The target was Cytochrome c domain-containing protein, from unclassified Sphingobium.

Target sequence: MAGLTAIACGPVISAAPKPRSPEKIYASTCGYCHGQHVAPVIRGRAIPPEAVVQFVRTGPAAMPAFRQTEISDQELKALAQWLHASRADPKEHEQ

Starting minibinder sequence: QSLIDQFLDFLDGVEKFASPEFARTLRKHKRAVREVRRTSPGASSPSDIAKAIRREIARQPDLTPDDIRYDRAILEPYFDMKAAAARQ

All structures and outcomes were computed rather than measured, with the effect of each change inferred from a predicted complex.

## Mutant 1: F22Y and P77E

The binder's Phe22, in helix 2, lay against target Pro48 and Glu50, and its Pro77, in helix 4, against target Arg45. The replacements seemed to hurt predicted binding badly. Tyr22 kept the same partners, while Glu77 formed a salt bridge with Arg45 and reached target Ile47 and Phe55. Burying a carboxylate beside these hydrophobic residues may have cost more than the bridge repaid.

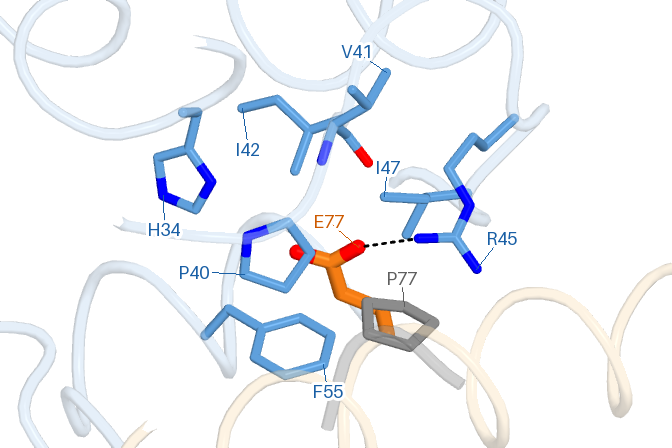
P77E near target Arg45, Ile47 and Phe55, with the old side chain gray, the new one orange and target residues blue. In every panel, a dashed line is a polar contact in that particular model; some don't hold up in repeat predictions, and the text doesn't count them.

## Mutant 2: Y78F and K82R

In binder helix 4, Tyr78 touched target Phe55 and Pro60, and Lys82 touched target Ala61. Upon replacement, the complex was predicted to form less readily. Phe78 kept both partners, but Arg82 found no stable contact, and binder Met81 lost Phe55. Either the thinner packing or the missing hydroxyl could have been responsible.

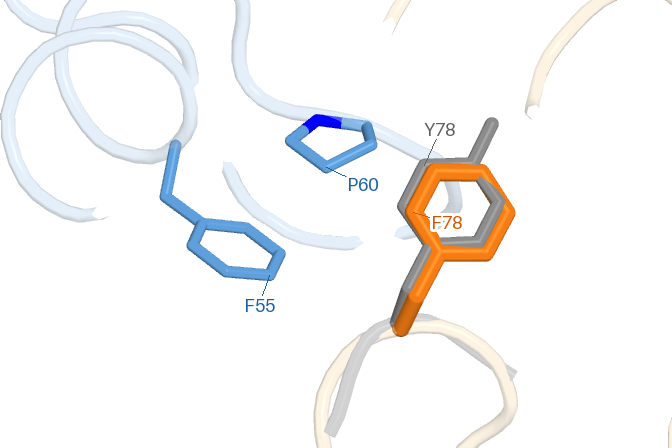
Y78F beside target Phe55 and Pro60.

## Mutant 3: R69M and M81V

In the same helix, Arg69 had no lasting target contact, whereas Met81 rested on target Pro40, Phe55 and Met63. The predicted effect on binding, judged against the working design, was a large reduction. Met69 reached target Pro48, but Val81 held none of methionine's contacts. Valine was probably too short to fill that hydrophobic site.

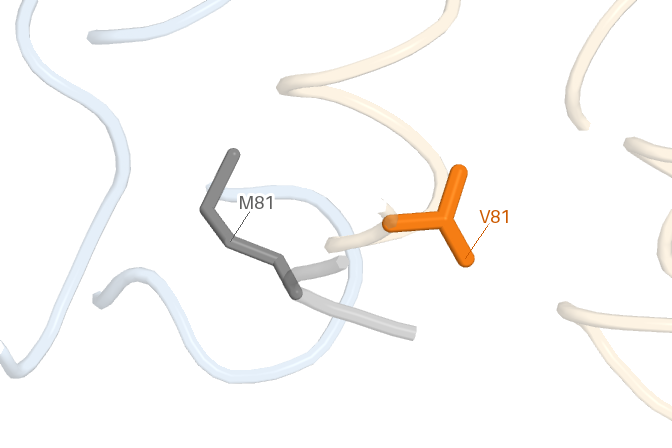
M81V, with the old binder laid onto the new pose and no target residue close enough to draw.

## Mutant 4: A18V, A73L and A84Q

These binder alanines only grazed the target: Ala18, in a loop, at Glu50; Ala73, in helix 4, along Arg45 to Pro48; and Ala84 at Val38 and Gln95. Enlarging them appeared to harm modelled binding severely. The mutant could not be placed reliably, so crowding was only a possible explanation, with no single replacement implicated.

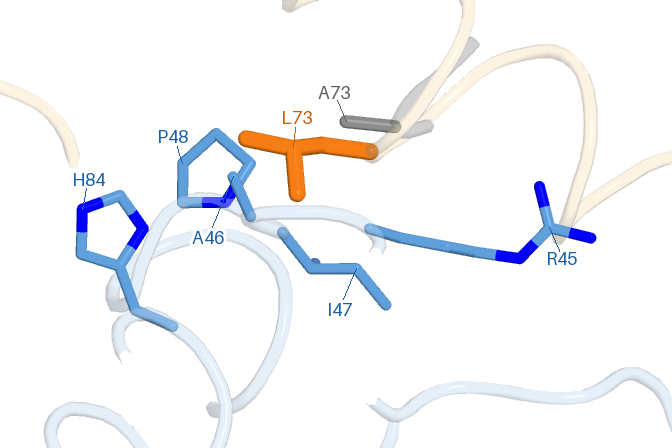
A73L laid onto the earlier design's pose, near target Arg45, Ala46, Ile47 and Pro48.

## Mutant 5: R69F and M81R

Binder Arg69 lacked a steady partner, while Met81 sat among target Pro40, Phe55 and Met63. With these replacements, the complex was expected to form far less readily. No dependable pose emerged. Putting a charge into methionine's nonpolar site was a plausible cause, though Phe69 may have contributed.

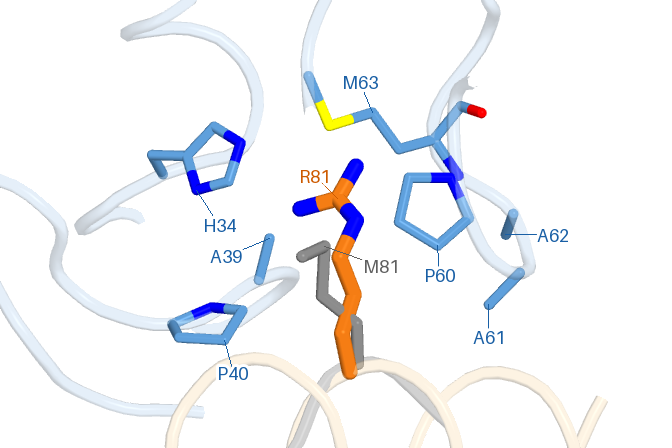
M81R laid onto the earlier design's pose, near target Pro40, Pro60 and Met63.

## Mutant 6: R69M and E76H

Glu76, in binder helix 4, formed a salt bridge with target Arg45, while Arg69 made no stable contact. The computed effect was a large loss of binding relative to the working design. The binder's position became uncertain. Histidine could not supply a negative charge, which may have left Arg45 without a counterion.

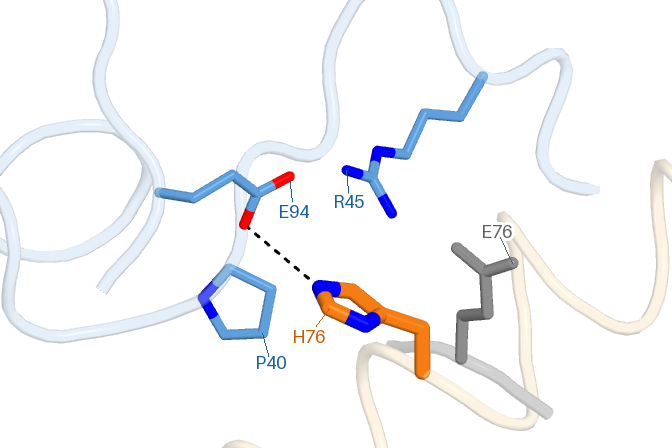
E76H with target Pro40, Arg45 and Glu94.

## Mutant 7: V14K and K82S

Val14, in binder helix 1, nestled against target Glu50, Ala51 and Gln54, and binder Lys82 met target Ala61. The pair seemed to hurt predicted binding greatly, and no trustworthy arrangement was found. Despite the nearby Glu50, a long, charged lysine may have fitted poorly where compact valine had been. Serine could also have weakened helix 4.

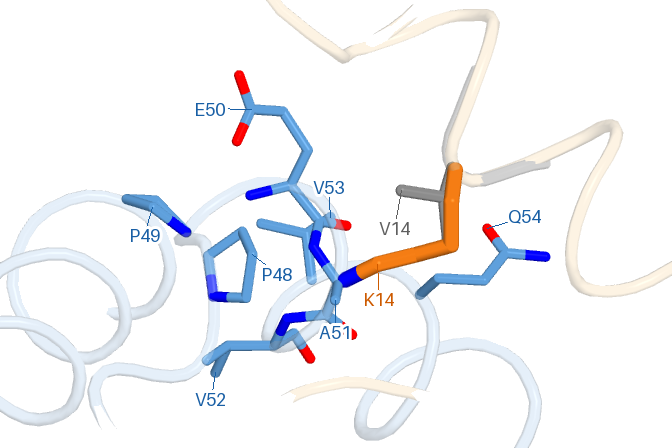
V14K laid onto the earlier design's pose, near target Glu50, Ala51 and Gln54.

## Mutant 8: F10I, F17R and Y70F

In binder helix 1, Phe10 lay on target Gln54 and Phe55, and Phe17 brushed target Glu50. Tyr70, in helix 4, had no regular partner. After replacement, the modelled complex formed much less readily. Arg17 contacted target Glu50 and Val53 and hydrogen-bonded to Gln54, but Ile10 kept only Phe55, and Phe70 stayed unengaged. Binder Asp80 and Met81 lost target Pro40 and Phe55, respectively. The lost packing perhaps outweighed the new hydrogen bond.

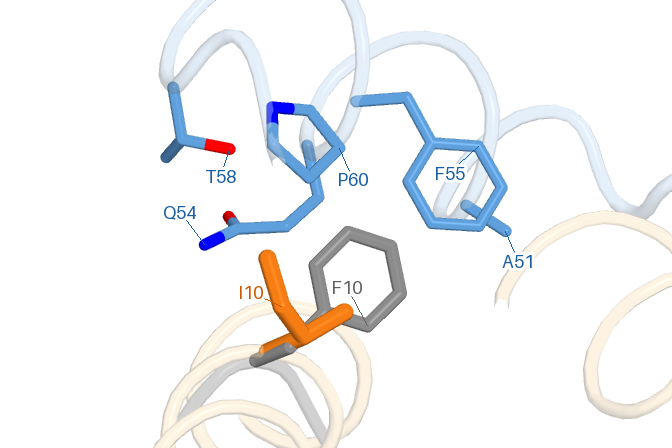
F10I near target Gln54, Phe55 and Pro60.

## Mutant 9: Y70F and P77M

Binder Tyr70 had no firm contact, and Pro77 leaned on target Arg45. Judged against the working design, the effect on predicted binding was a reduction. Met77 reached target Pro40, Ile42, Arg45, Ile47 and Phe55, while Phe70 gained nothing. Binder Phe22 lost target Glu50, and binder Asp80 lost Pro40. Those losses or the missing hydroxyl may have offset the added packing, but the contacts gave no clear answer.

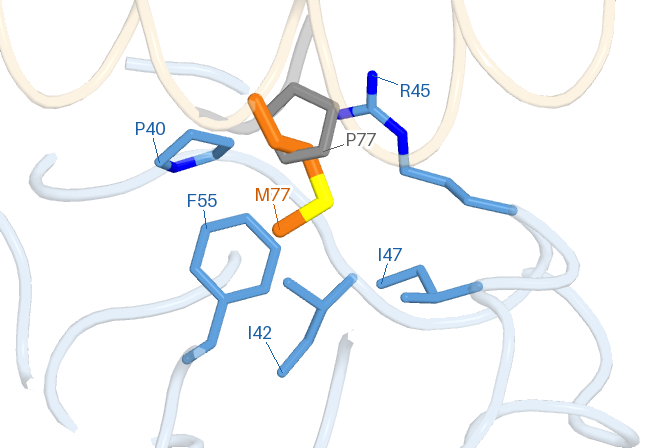
P77M among target Pro40, Ile42, Arg45, Ile47 and Phe55.

## Mutant 10: E76K and R87Y

Binder Glu76 paired with target Arg45, and Arg87, near the end of helix 4, skimmed target Gln95. The replacements appeared to damage computed binding heavily, leaving no reliable pose. Repulsion between Lys76 and Arg45 was a likely reason, although the charge reversal was not tested alone.

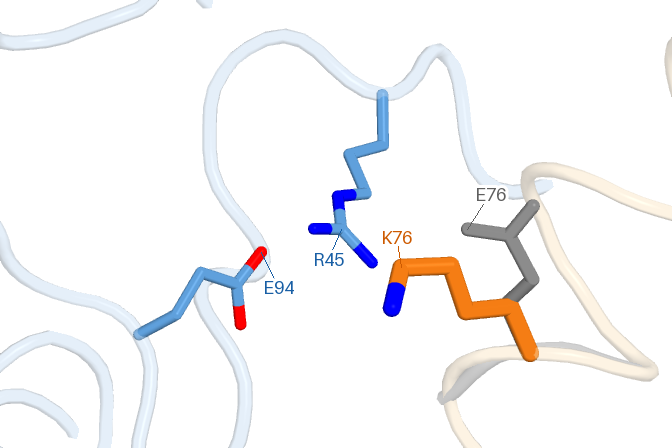
E76K with target Arg45 and Glu94.

## Mutant 11: P77L and K82H

Binder Pro77 touched target Arg45, and binder Lys82 touched target Ala61. Upon these replacements, the complex was predicted to form more readily, and this mutant succeeded the starting sequence as the working design. Leu77 contacted target Pro40, Ile42, Arg45, Ile47 and Phe55, and His82 kept Ala61, although binder Asp80 lost a backbone hydrogen bond to target Gln95.

Leucine probably filled a hydrophobic pocket that proline had left open. Methionine had reached the same residues without a predicted gain, so leucine's lower flexibility or the different companion replacements may have mattered.

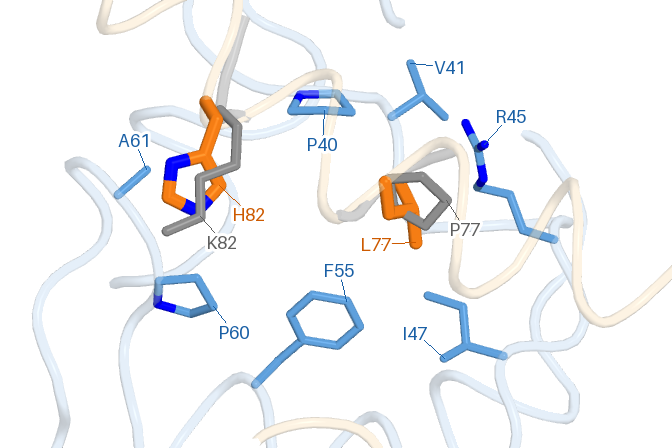
P77L and K82H near target Pro40, Arg45, Ile47, Phe55 and Ala61.

## Mutant 12: S40N and H82E

Ser40, in a binder loop, had no steady partner, while His82 lay against target Ala61. The predicted effect on binding, judged against the new working design, was about neutral, and neither replacement was kept. Asn40 remained unengaged and Glu82 still touched Ala61, suggesting that this contact depended little on charge.

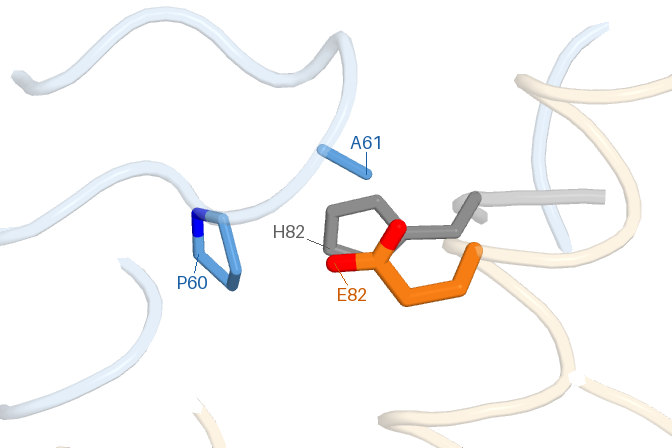
H82E beside target Pro60 and Ala61.

## Mutant 13: V14E, L77Y and Y78F

On the binder, Val14 met target Glu50, Ala51 and Gln54, Leu77 filled its pocket, and Tyr78 lay on target Phe55 and Pro60. Replacing them seemed to hurt predicted binding severely, and the mutant had no well-defined placement. Glu14 may have been repelled by Glu50, and tyrosine may have been too bulky for the pocket.

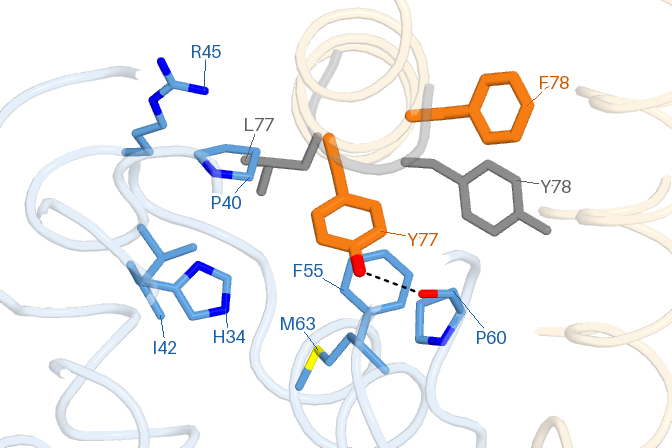
L77Y and Y78F near target Pro40, Ile42, Phe55 and Pro60.

## Mutant 14: F10N, L77E and D80Y

Binder Phe10 now covered target Gln54, Phe55 and Pro60, while binder Leu77 occupied the pocket and Asp80 touched target Pro40. With all three replaced, the complex was expected to form far less readily. No credible pose resulted. Polar side chains at 10 and 77 probably removed much of the hydrophobic cover around Phe55, and the part played by Tyr80 was unclear.

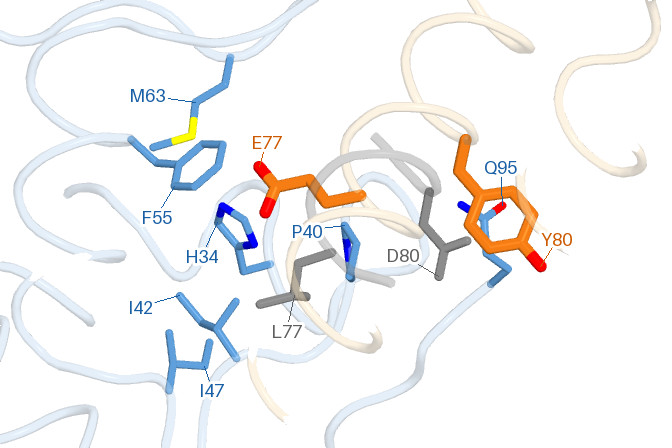
L77E and D80Y near target Pro40, Ile42, Ile47, Phe55 and Gln95.

## Mutant 15: I57L, Q60R and E76D

Neither Ile57, in binder helix 3, nor Gln60, in the following loop, held a target contact, while Glu76 bridged to target Arg45. The effect on computed binding was an improvement, and all three replacements entered the working design. Leu57 and Arg60 stayed off the interface. The shorter Asp76 only brushed Arg45, and binder Asp80 took over the salt bridge.

Binder Arg72 lost its backbone hydrogen bond to Arg45, but also its proximity to that like charge. Binder Phe17 and Tyr70 settled against target Glu50 and Pro48, respectively. This rearrangement may explain the gain, though no single replacement could be credited.

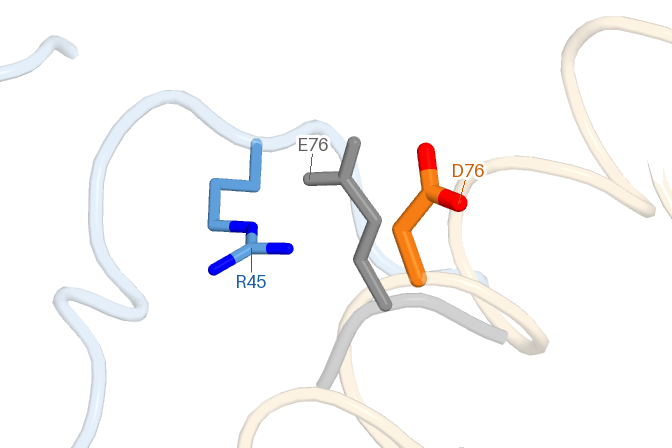
E76D beside target Arg45.

## Mutant 16: V14S, L77R and M81F

Binder Val14 faced target Glu50, Ala51 and Gln54, Leu77 sat in its pocket, and Met81 touched target Pro40, Phe55, Pro60 and Met63. The replacements appeared to weaken modelled binding greatly, leaving the pose unresolved. Arg77 would have brought a positive charge into a nonpolar site beside target Arg45. A small serine and a rigid phenylalanine may also have fitted poorly.

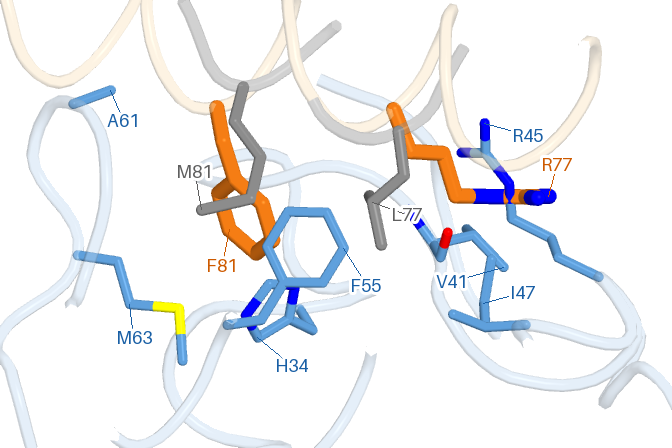
L77R and M81F laid onto the earlier design's pose, near target Arg45, Ile47, Phe55 and Met63.

## Mutant 17: G13N, Y70Q and A73R

Gly13, in binder helix 1, grazed target Gln54, while binder Tyr70 and Ala73 rested on target Pro48 and Ile47, respectively. Upon replacement, the complex was predicted to form about as readily, and the working design was retained. Asn13 pressed against Gln54 and Arg73 met target Ala46, but Gln70 scarcely reached Pro48 and binder Phe17 lost target Glu50. Small gains and losses may have cancelled.

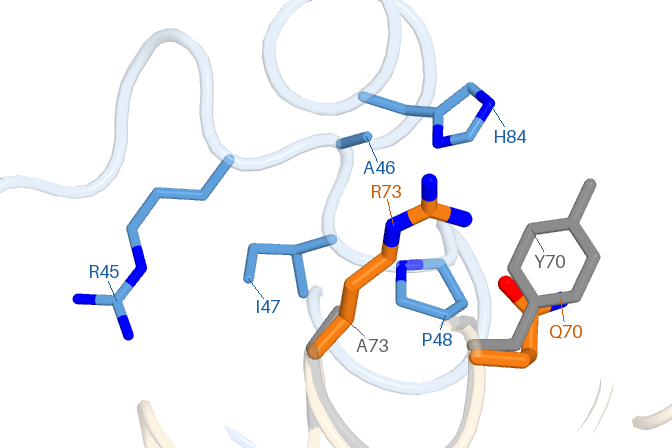
A73R and Y70Q near target Ala46, Ile47 and Pro48.

## Mutant 18: A73R and A84V

Binder Ala73 touched target Ile47, and binder Ala84 touched target Gln95. Judged against the working design, the predicted effect on binding was roughly neutral, and neither replacement was carried forward. Arg73 again met target Ala46, while Val84 kept Gln95 and added target Pro40. Both positions probably lay at the rim, with room for these larger side chains.

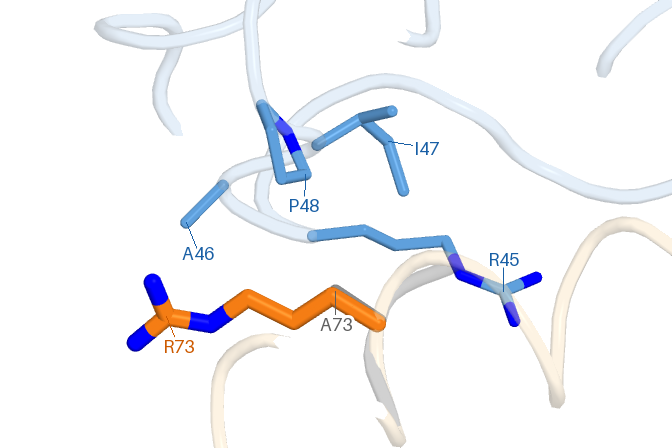
A73R near target Arg45, Ala46, Ile47 and Pro48.

## The final design

The best design was mutant 15, which carried I57L, Q60R, E76D, P77L and K82H. It was predicted to bind far better than the start, and its interface was modelled with confidence.

Final sequence: QSLIDQFLDFLDGVEKFASPEFARTLRKHKRAVREVRRTSPGASSPSDIAKAIRRELARRPDLTPDDIRYDRAILDLYFDMHAAAARQ

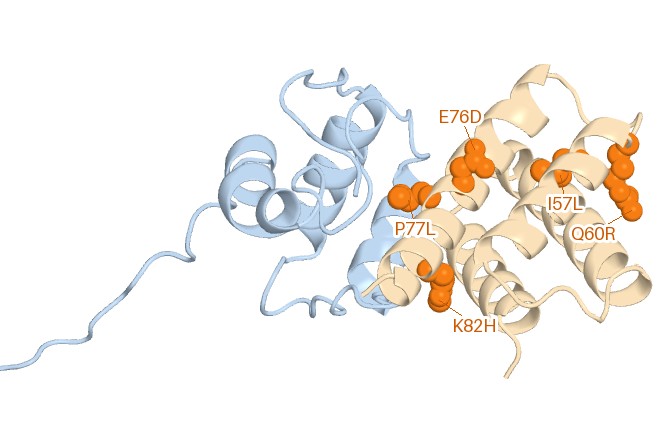
The whole final complex, with the target pale blue, the binder pale orange and side chains that differ from the start as orange spheres.

## What the target wants from a binder

The predictions favored hydrophobic cover around target Phe55. Binder helix 4 supplied Leu77 for the pocket lined by target Pro40, Ile42 and Ile47, Tyr78 against target Pro60, and a long, flexible Met81 reaching target Met63. Aromatic Phe10 and compact Val14 completed the patch from helix 1, while binder Phe17, Phe22, Tyr70 and Ile74 covered the stretch from target Pro48 to Val53. The predictions also favored acidic side chains near target Arg45, with binder Asp80 making the salt bridge and Asp76 close by.

Binder positions 13, 70, 73, 82 and 84 tolerated some changes. The disfavored mutants included those with a charged or aromatic residue at 77, a polar one at 14, no ring at 10, no acid at 76, phenylalanine at 78, or valine, arginine or phenylalanine at 81. Because every mutant combined replacements, these preferences remained inferences about the individual positions.